# Antibody Fv against a Flavobacterium Arm DNA-binding domain-containing protein

Target sequence: MKAKVNLHFYAKSTKANAKGQFPIYVRLTVDGNRTEFSTKKFIEPSRWSSEASKVKGTTEEARSINSYLDVIKSS

Starting Fv, numbered sequentially along each chain: VH: QVQLQQSGPELVRPGASVKMSCKASGYTFTDAVMHWVKQRPGQALEWIGMIFPDDGETTLNQKFRGKATLNVDKSSNTAYMQLSSLTSEDSAVYYCAREKSLRSYWGQGTTLTVSS VL: DIQMTQSPASLSASVGETVTITCRASENIDLRVTWYQQKQGKSPQLLVYNANRLAEGVPSRFSGSGSGTQFSLKINSLQPEDFGGYFCQHARTSVRTFGGGTKLEVK

Modelled complex:
């Protein structure tokens, strides 16, 4: 029997910084138990794809952040 | 200060295409997203889509797929929208709006009249 | 698509009154609502972003509140320049949707 592990990345509008950028958070669910923590990465709200749970586009910033999220996901 | 200067009014026939412009100044053009919005007389605002000038990434309202095409020219700090296959329902004021960190600044609007 | 239901569609009020305009989202949008003012013949202007943050230069008599699915724009002590159109918009997903608008008229 495998533990059910689910990772979800989201932009947290309630923690927007003074500039109005959103921090990217990780929600980790293990067998229905939830915890969350900040990646300490901030993103322009329009750049975040809530549908794909990643940064939109192909800029160096987008690739860098998405690569970092992939590393977290494979941990 | 952010300024968006839109192209002048257009009077066109049904079935034609039109290309309107939005020239940006007062900020780094590639640092913000550009939205396009339609407003028919006396009606609500309708979101057409957005384009990121730095990489050309676009998102369109499904209603405007096949109708609107968004482009930018980074060398002139100008966003463009082309509307094709025009009908009287396309008669409206069209706005561009620059957004960064949820803050927006709007152009003055371009009036399009489609008349036979 | 997320629908934004704005009410009332029109509202009559006098200078000095306090009014409230509401928007309801068809699903949870957290704080991702924006409020605009549009005076007749003019382009929209930003009032409030992220539900409750005033845009630069907006008088403090304007305030936004709400989260999740219900949001309000409140205007304390109306001034003559406050009459006109008001719109909400969600920014929760890539596709944006405006509310139907509220026309605020002098009584």
């Amino acid at each position: 029997m495998k533990a059910k592990v689910n990772l979800h990345f989201y932009a947290k509008s309630t923690k927007a910084n003074a500039k109005g950028q959103f921090p990217i958070y990780v929600r980790l669910t293990v067998d229905g138990n939830r915890t969350e923590f900040s990646t300490k990465k901030f993103i322009e709200p329009s750049r975040w794809s809530s549908e794909a749970s990643k940064v939109k586009g192909t800029t160096e910033e987008a690739r860098s952040i998405n690569s970092y999220l992939d590393v977290i996901k494979s941990s | 200060q952010v300024q968006l200067q839109q192209s002048g009014p257009e009077l066109v026939r049904p079935g034609a295409s039109v290309k309107m412009s939005c020239k940006a100044s007062g900020y780094t053009f590639t640092d913000a997203v550009m939205h396009w919005v339609k407003q028919r007389p006396g009606q609500a605002l309708e979101w057409i889509g957005m384009i990121f000038p730095d990489d050309g990434e676009t998102t369109l309202n499904q209603k405007f797929r096949g109708k609107a095409t968004l482009n930018v020219d980074k060398s002139s700090n100008t966003a463009y929208m082309q509307l094709s296959s025009l009908t009287s329902e396309d008669s409206a004021v069209y706005y561009c709006a620059r957004e960064k960190s949820l803050r927006s600044y709007w152009g003055q609007g371009t009036t399009l009249t489609v008349s036979s | 698509d997320i629908q934004m239901t704005q009410s009332p569609a029109s509202l009559s009020a006098s200078v000095g009154e306090t009014v409230t305009i509401t928007c309801r989202a068809s699903e949870n949008i957290d704080l991702r609502v924006t409020w605009y003012q549009q005076k007749q013949g003019k382009s929209p202007q930003l009032l409030v972003y992220n539900a409750n943050r005033l845009a630069e230069g907006v008088p403090s008599r304007f305030s936004g509140s709400g989260s999740g699915t219900q949001f309000s724009l409140k205007i304390n002590s109306l001034q003559p320049e406050d009459f006109g159109g008001y719109f909400c918009q969600h920014a929760r997903t890539s596709v944006r949707t405006f509310g139907g608008g509220t026309k605020l008229e002098v009584k």

All structures and binding effects described here were computed, and none is an experimental finding.

## The heavy- and light-chain loops

The first mutant combined VH D55N and R103L with VL R32Y and R53L. Predicted affinity fell sharply relative to the template (the best design so far, here the starting Fv), which was kept. In the template, VH D55 formed a salt bridge with target R47, VH R103 and VL R53 hydrogen-bonded to the target backbone, and VL R32 lay against target S13 and F22. The mutant could not be placed reliably, and no single mutation could be blamed.

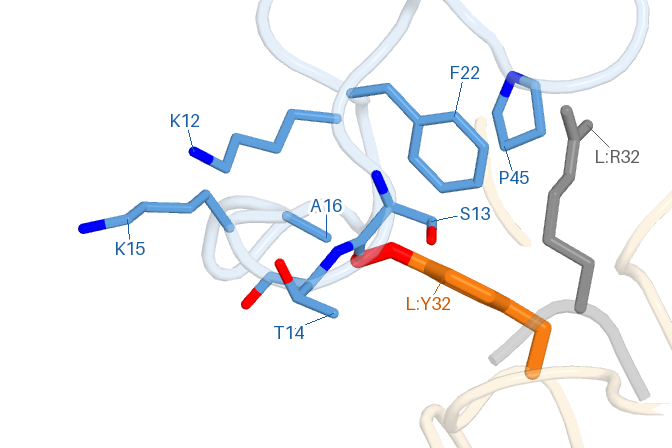
VL R32Y near target S13 and F22, with the old side chain gray, the new one orange and target residues blue. Here and below, any dashes link polar atoms that lie close in one sampled model; the text counts only contacts that most of the models share.

VH E57N and S101G, together with VL R92F and S94D, were predicted to strengthen binding, and this mutant became the template. VH G101 kept the backbone hydrogen bond to target E44 but lost serine's other contacts, while VH position 57 made little contact either way. VL F92 gave up hydrogen bonds to target S50. VL D94 gained a salt bridge with target K56 but sat near the like-charged E51. These contacts did not readily explain the gain.

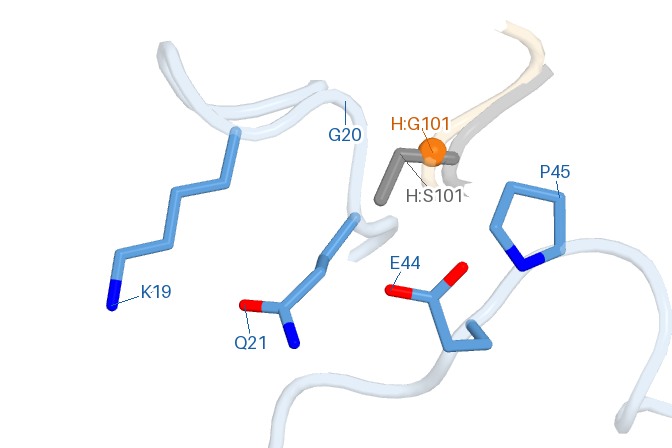
VH S101G beside target K19, G20 and E44.

Combining VH F52T, D55Q and G101S with VL R53L was computed to be highly unfavorable. No dependable complex emerged. The mutations removed the VH F52 ring from target S46 and R47 and replaced the VH D55 and VL R53 side chains that bonded to the target backbone, so several losses may have added up.

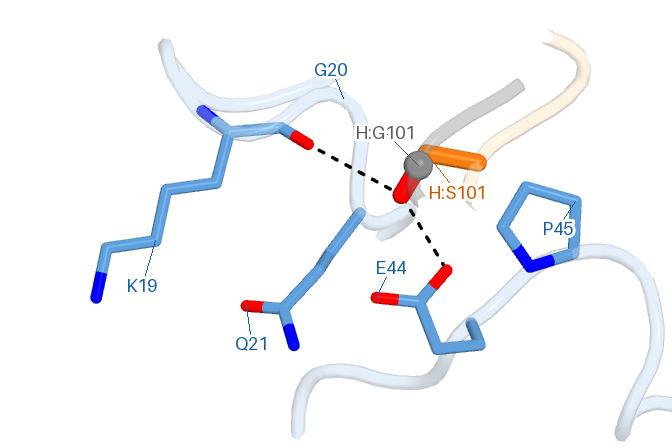
VH G101S with target K19, G20 and E44.

The pair VH V33D and F52T was expected to hurt badly, and its position on the target was uncertain. VH V33 had only grazed target S46, whereas F52 rested on S46 and R47. Shrinking the ring and putting a charge nearby may each have disturbed this patch.

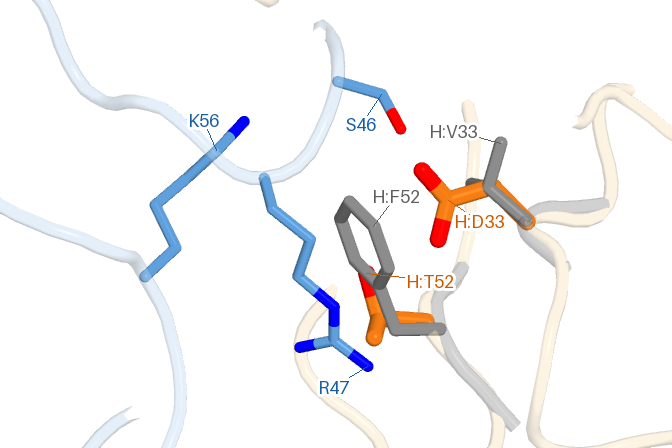
VH V33D and F52T near target S46 and R47, with the mutant laid onto the template's pose.

With the reversions VL F92R and D94S, predicted affinity rose, giving a new template. VL R92 again hydrogen-bonded to target S50, and VL S94 to target E51 and K56. A neutral hydroxyl plausibly suited this mixed-charge pair better than a carboxylate did. Only VH E57N and S101G now differed from the start, suggesting that the earlier gain came from one or both.

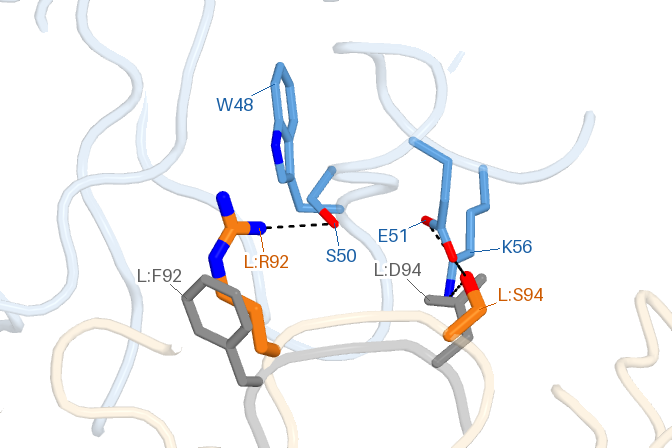
VL F92R and D94S facing target S50, E51 and K56.

## Around the light-chain contacts

VH R103Y with VL N50Y was predicted to be very damaging and was dropped. VH Y103 found no stable contact where arginine had brushed target A18 to G20. VL Y50 kept a bond to the target S13 backbone and reached A16, but left F22. Elsewhere, VH T30 and D54 gained hydrogen bonds while VH D55 lost its hold on target R47, T58 and T59, which may have been the costlier change.

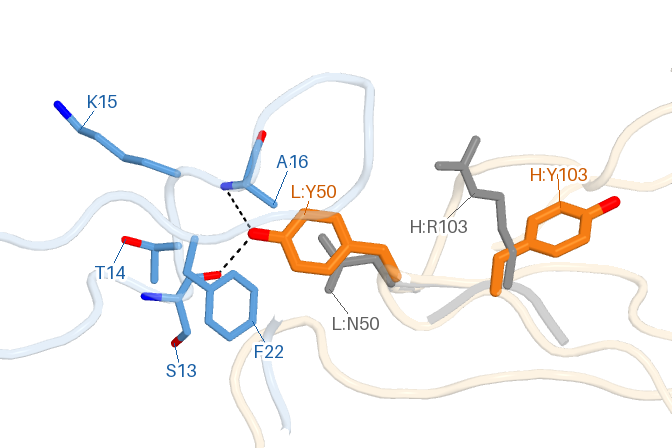
VL N50Y and VH R103Y, with target S13, A16 and F22 drawn and the old binder laid onto the new pose.

Predicted affinity fell steeply with VL L31F and V95L. VL F31 touched target T14 but no longer S13, and VL L95 lost valine's marginal contact with target E51. VL R53 also came away from target A16, and VH D54 from T59. The larger side chains may have unsettled the fit.

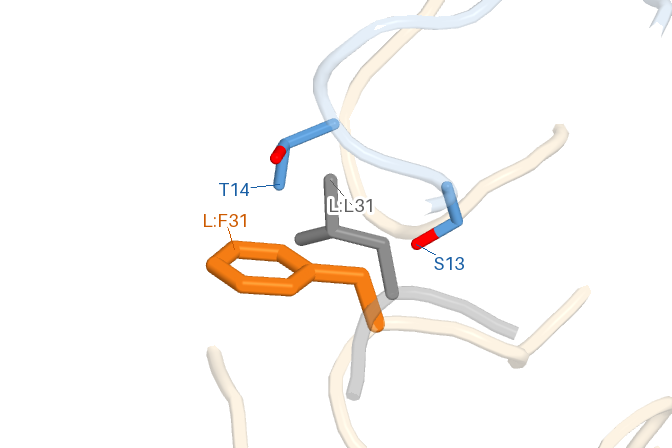
VL L31F against target S13 and T14.

VL S94K alone was predicted to weaken binding greatly. Lysine kept the backbone bond to target E51 but lost serine's side-chain bonds to E51 and K56, and formed no salt bridge in return. The bridge from VH D55 to target R47 also disappeared. A long cation probably fitted poorly beside target K56.

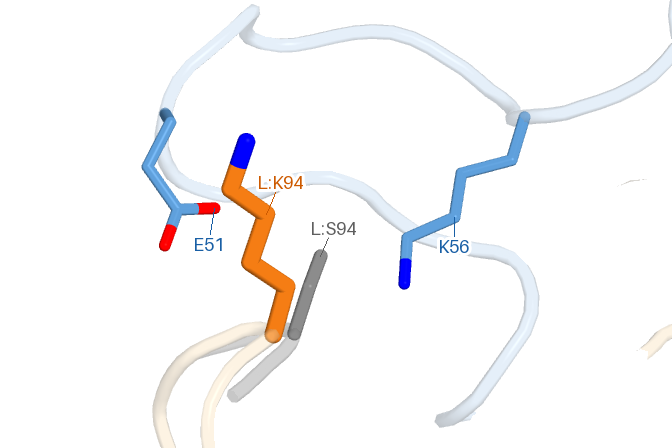
VL S94K next to target E51 and K56.

VL R53F was computed to be strongly unfavorable, leaving no credible binding pose. Arginine had lain on target A16 and hydrogen-bonded to the backbone of A16 and N17. A phenyl ring cannot donate such bonds, which likely explained the loss.

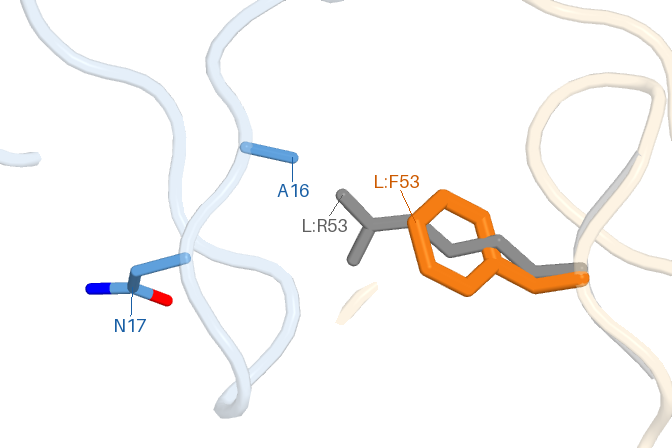
VL R53F by target A16 and N17, with the mutant laid onto the template's pose.

## CDR-H2, CDR-H3 and their neighbors

For VH D55Y, predicted affinity dropped drastically, and the complex could not be modelled with confidence. Aspartate had paired with target R47, bonded to the T58 backbone and touched T59. Tyrosine is neutral and much larger, so this site appeared to need a compact carboxylate.

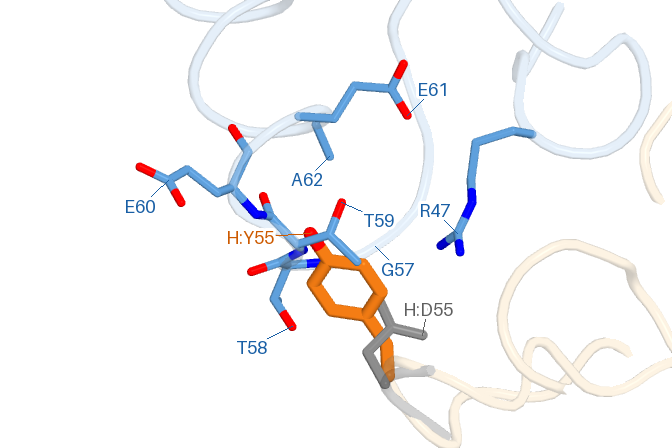
VH D55Y near target R47, T58 and T59, with the mutant laid onto the template's pose.

A mutant carrying VH V33Q, D55T and R103E plus VL R53T was expected to hurt severely. It too lacked a reliable pose. VH V33 and R103 had touched the target only lightly, so losing the polar bonds of VH D55 and VL R53 was the likelier, though unisolated, cause.

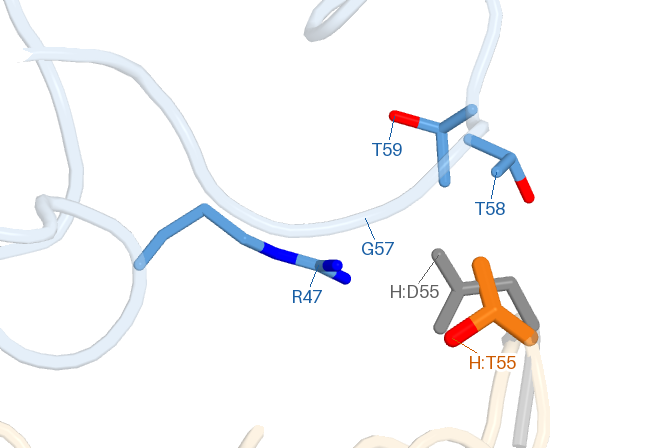
VH D55T near target R47 and T58, with the mutant laid onto the template's pose.

VH G101R with VL N50I was predicted to weaken binding markedly. VH R101 added a salt bridge to target E44 and lay along K19 to Q21, while VL I50 touched target G20 and F22 but lost the bond to the S13 backbone. VH T30, F52 and D54 gained contacts, yet VH D55 lost its grip on target R47, T58 and T59. The additions apparently did not offset these losses.

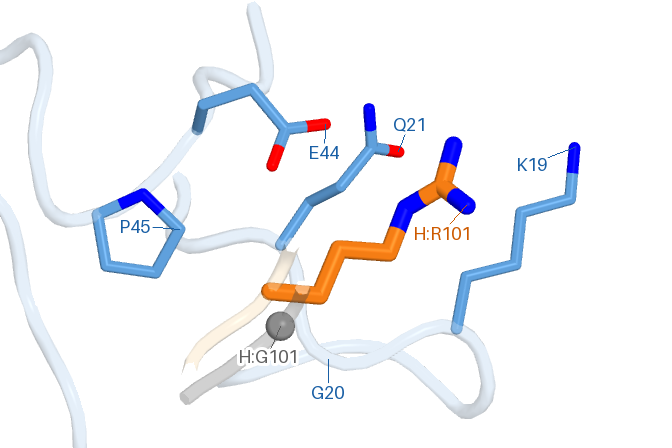
VH G101R alongside target K19, G20, Q21 and E44.

VH D54L was predicted to be advantageous and was carried into the template. Leucine gave up a salt bridge with target R47 but still rested on T59. VH F52 shifted from target S46 to T59, and VH V33 settled against S46. With VH D55 already pairing with target R47, a second carboxylate may have been worth less than nonpolar packing.

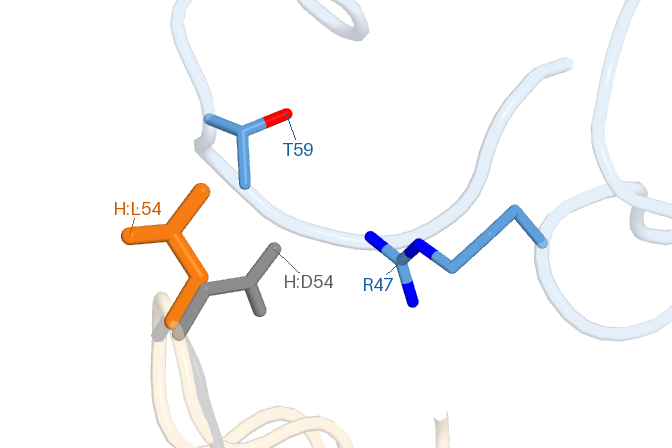
VH D54L beside target R47 and T59.

Predicted affinity fell with VH F52W. Tryptophan stayed on target R47 but traded T59 for E44. VH K100 lost its packing on target E44, and VL R32 on S13, suggesting that the bigger ring crowded the interface.

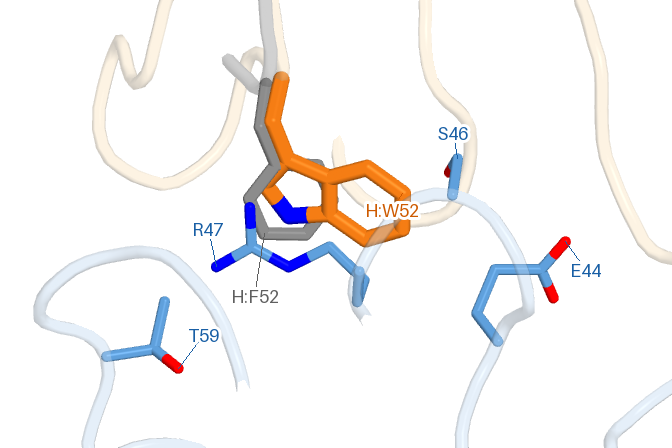
VH F52W among target E44, R47 and T59.

VH G101S with VL R53N, A91L and S94D was computed to be unfavorable. VH S101 regained side-chain bonds to target K19 and E44, although VH K100 no longer packed on E44. VL N53 lost arginine's contacts with target A16 and N17, and VL position 91 remained out of contact. VL D94 again bridged to target K56 while sitting near the acidic E51. The individual effects could not be separated.

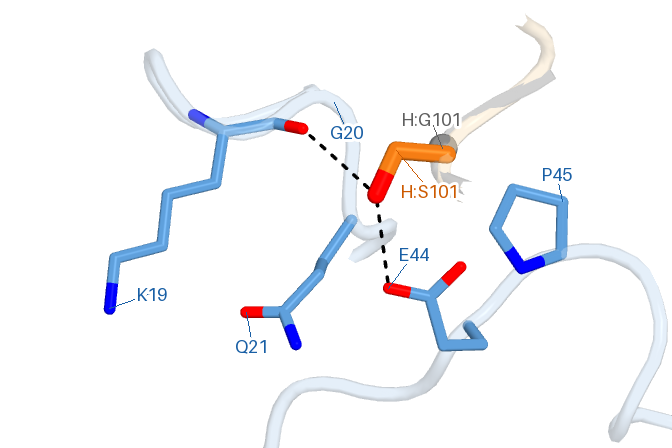
VH G101S near target K19, G20 and E44.

Together, VH L102W and VL N50G were predicted to be severely damaging. The Fv adopted a different pose, with VH W102 on target S67, Y68 and V71 instead of F22 and P45, and VL G50 making no lasting contact. Both original residues had touched target F22, so that patch probably helped set the orientation.

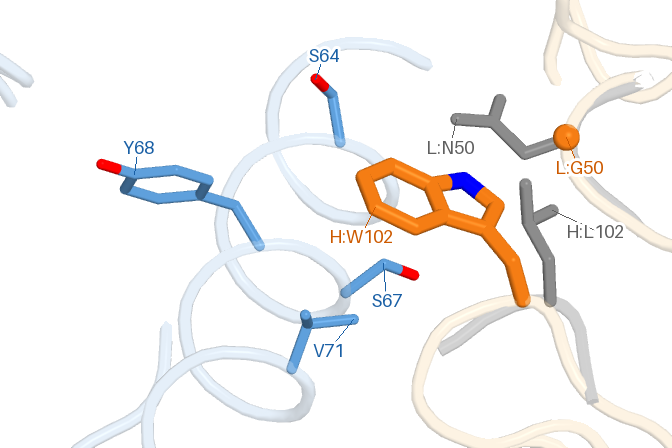
VH L102W and VL N50G, with target S67, Y68 and V71 drawn and the old binder laid onto the new pose.

VH T59Y was expected to hurt greatly, and no trustworthy pose was found. Threonine had only skimmed target K56, so lost contacts explained little. Tyrosine may simply have been too bulky.

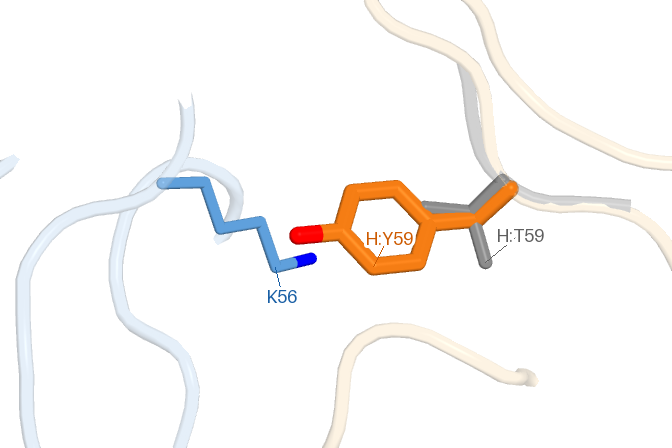
VH T59Y near target K56, with the mutant laid onto the template's pose.

## The resulting interface

The best design carried VH D54L, E57N and S101G, with VL unchanged. Its predicted binding was far better than that of the starting Fv, and its modelled interface was moderately confident.

Final Fv: VH: QVQLQQSGPELVRPGASVKMSCKASGYTFTDAVMHWVKQRPGQALEWIGMIFPLDGNTTLNQKFRGKATLNVDKSSNTAYMQLSSLTSEDSAVYYCAREKGLRSYWGQGTTLTVSS VL: DIQMTQSPASLSASVGETVTITCRASENIDLRVTWYQQKQGKSPQLLVYNANRLAEGVPSRFSGSGSGTQFSLKINSLQPEDFGGYFCQHARTSVRTFGGGTKLEVK

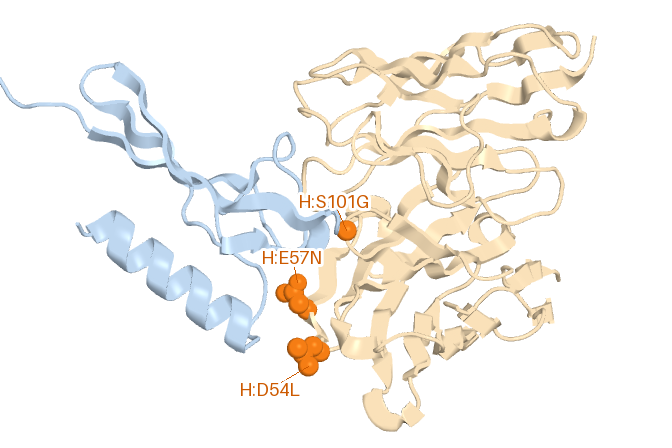
The final complex, with the target pale blue, the binder pale orange and side chains that differ from the start as orange spheres.

## What the target wants

Around target R47, T58 and T59, the predictions favored a short carboxylate at VH 55, flanked by phenylalanine at VH 52 and leucine rather than a second acid at VH 54. At the target loop from S13 to N17, they favored a long hydrogen-bond donor, arginine, at VL 53. Beside target E51 and K56, they favored a small neutral hydroxyl at VL 94.

Other preferences rested on combined mutations and were less certain: leucine at VH 102 and asparagine at VL 50 against target F22, leucine at VL 31 against S13 and T14, arginine at VL 92 near S50, and the pairing of VH N57 with G101.

The predictions argued against replacing VH D55 or VL R53, putting a charge at VL 94, or adding bulky rings at VH 52 or 59. New contacts were a poor guide when they came at the expense of the salt bridge between VH D55 and target R47.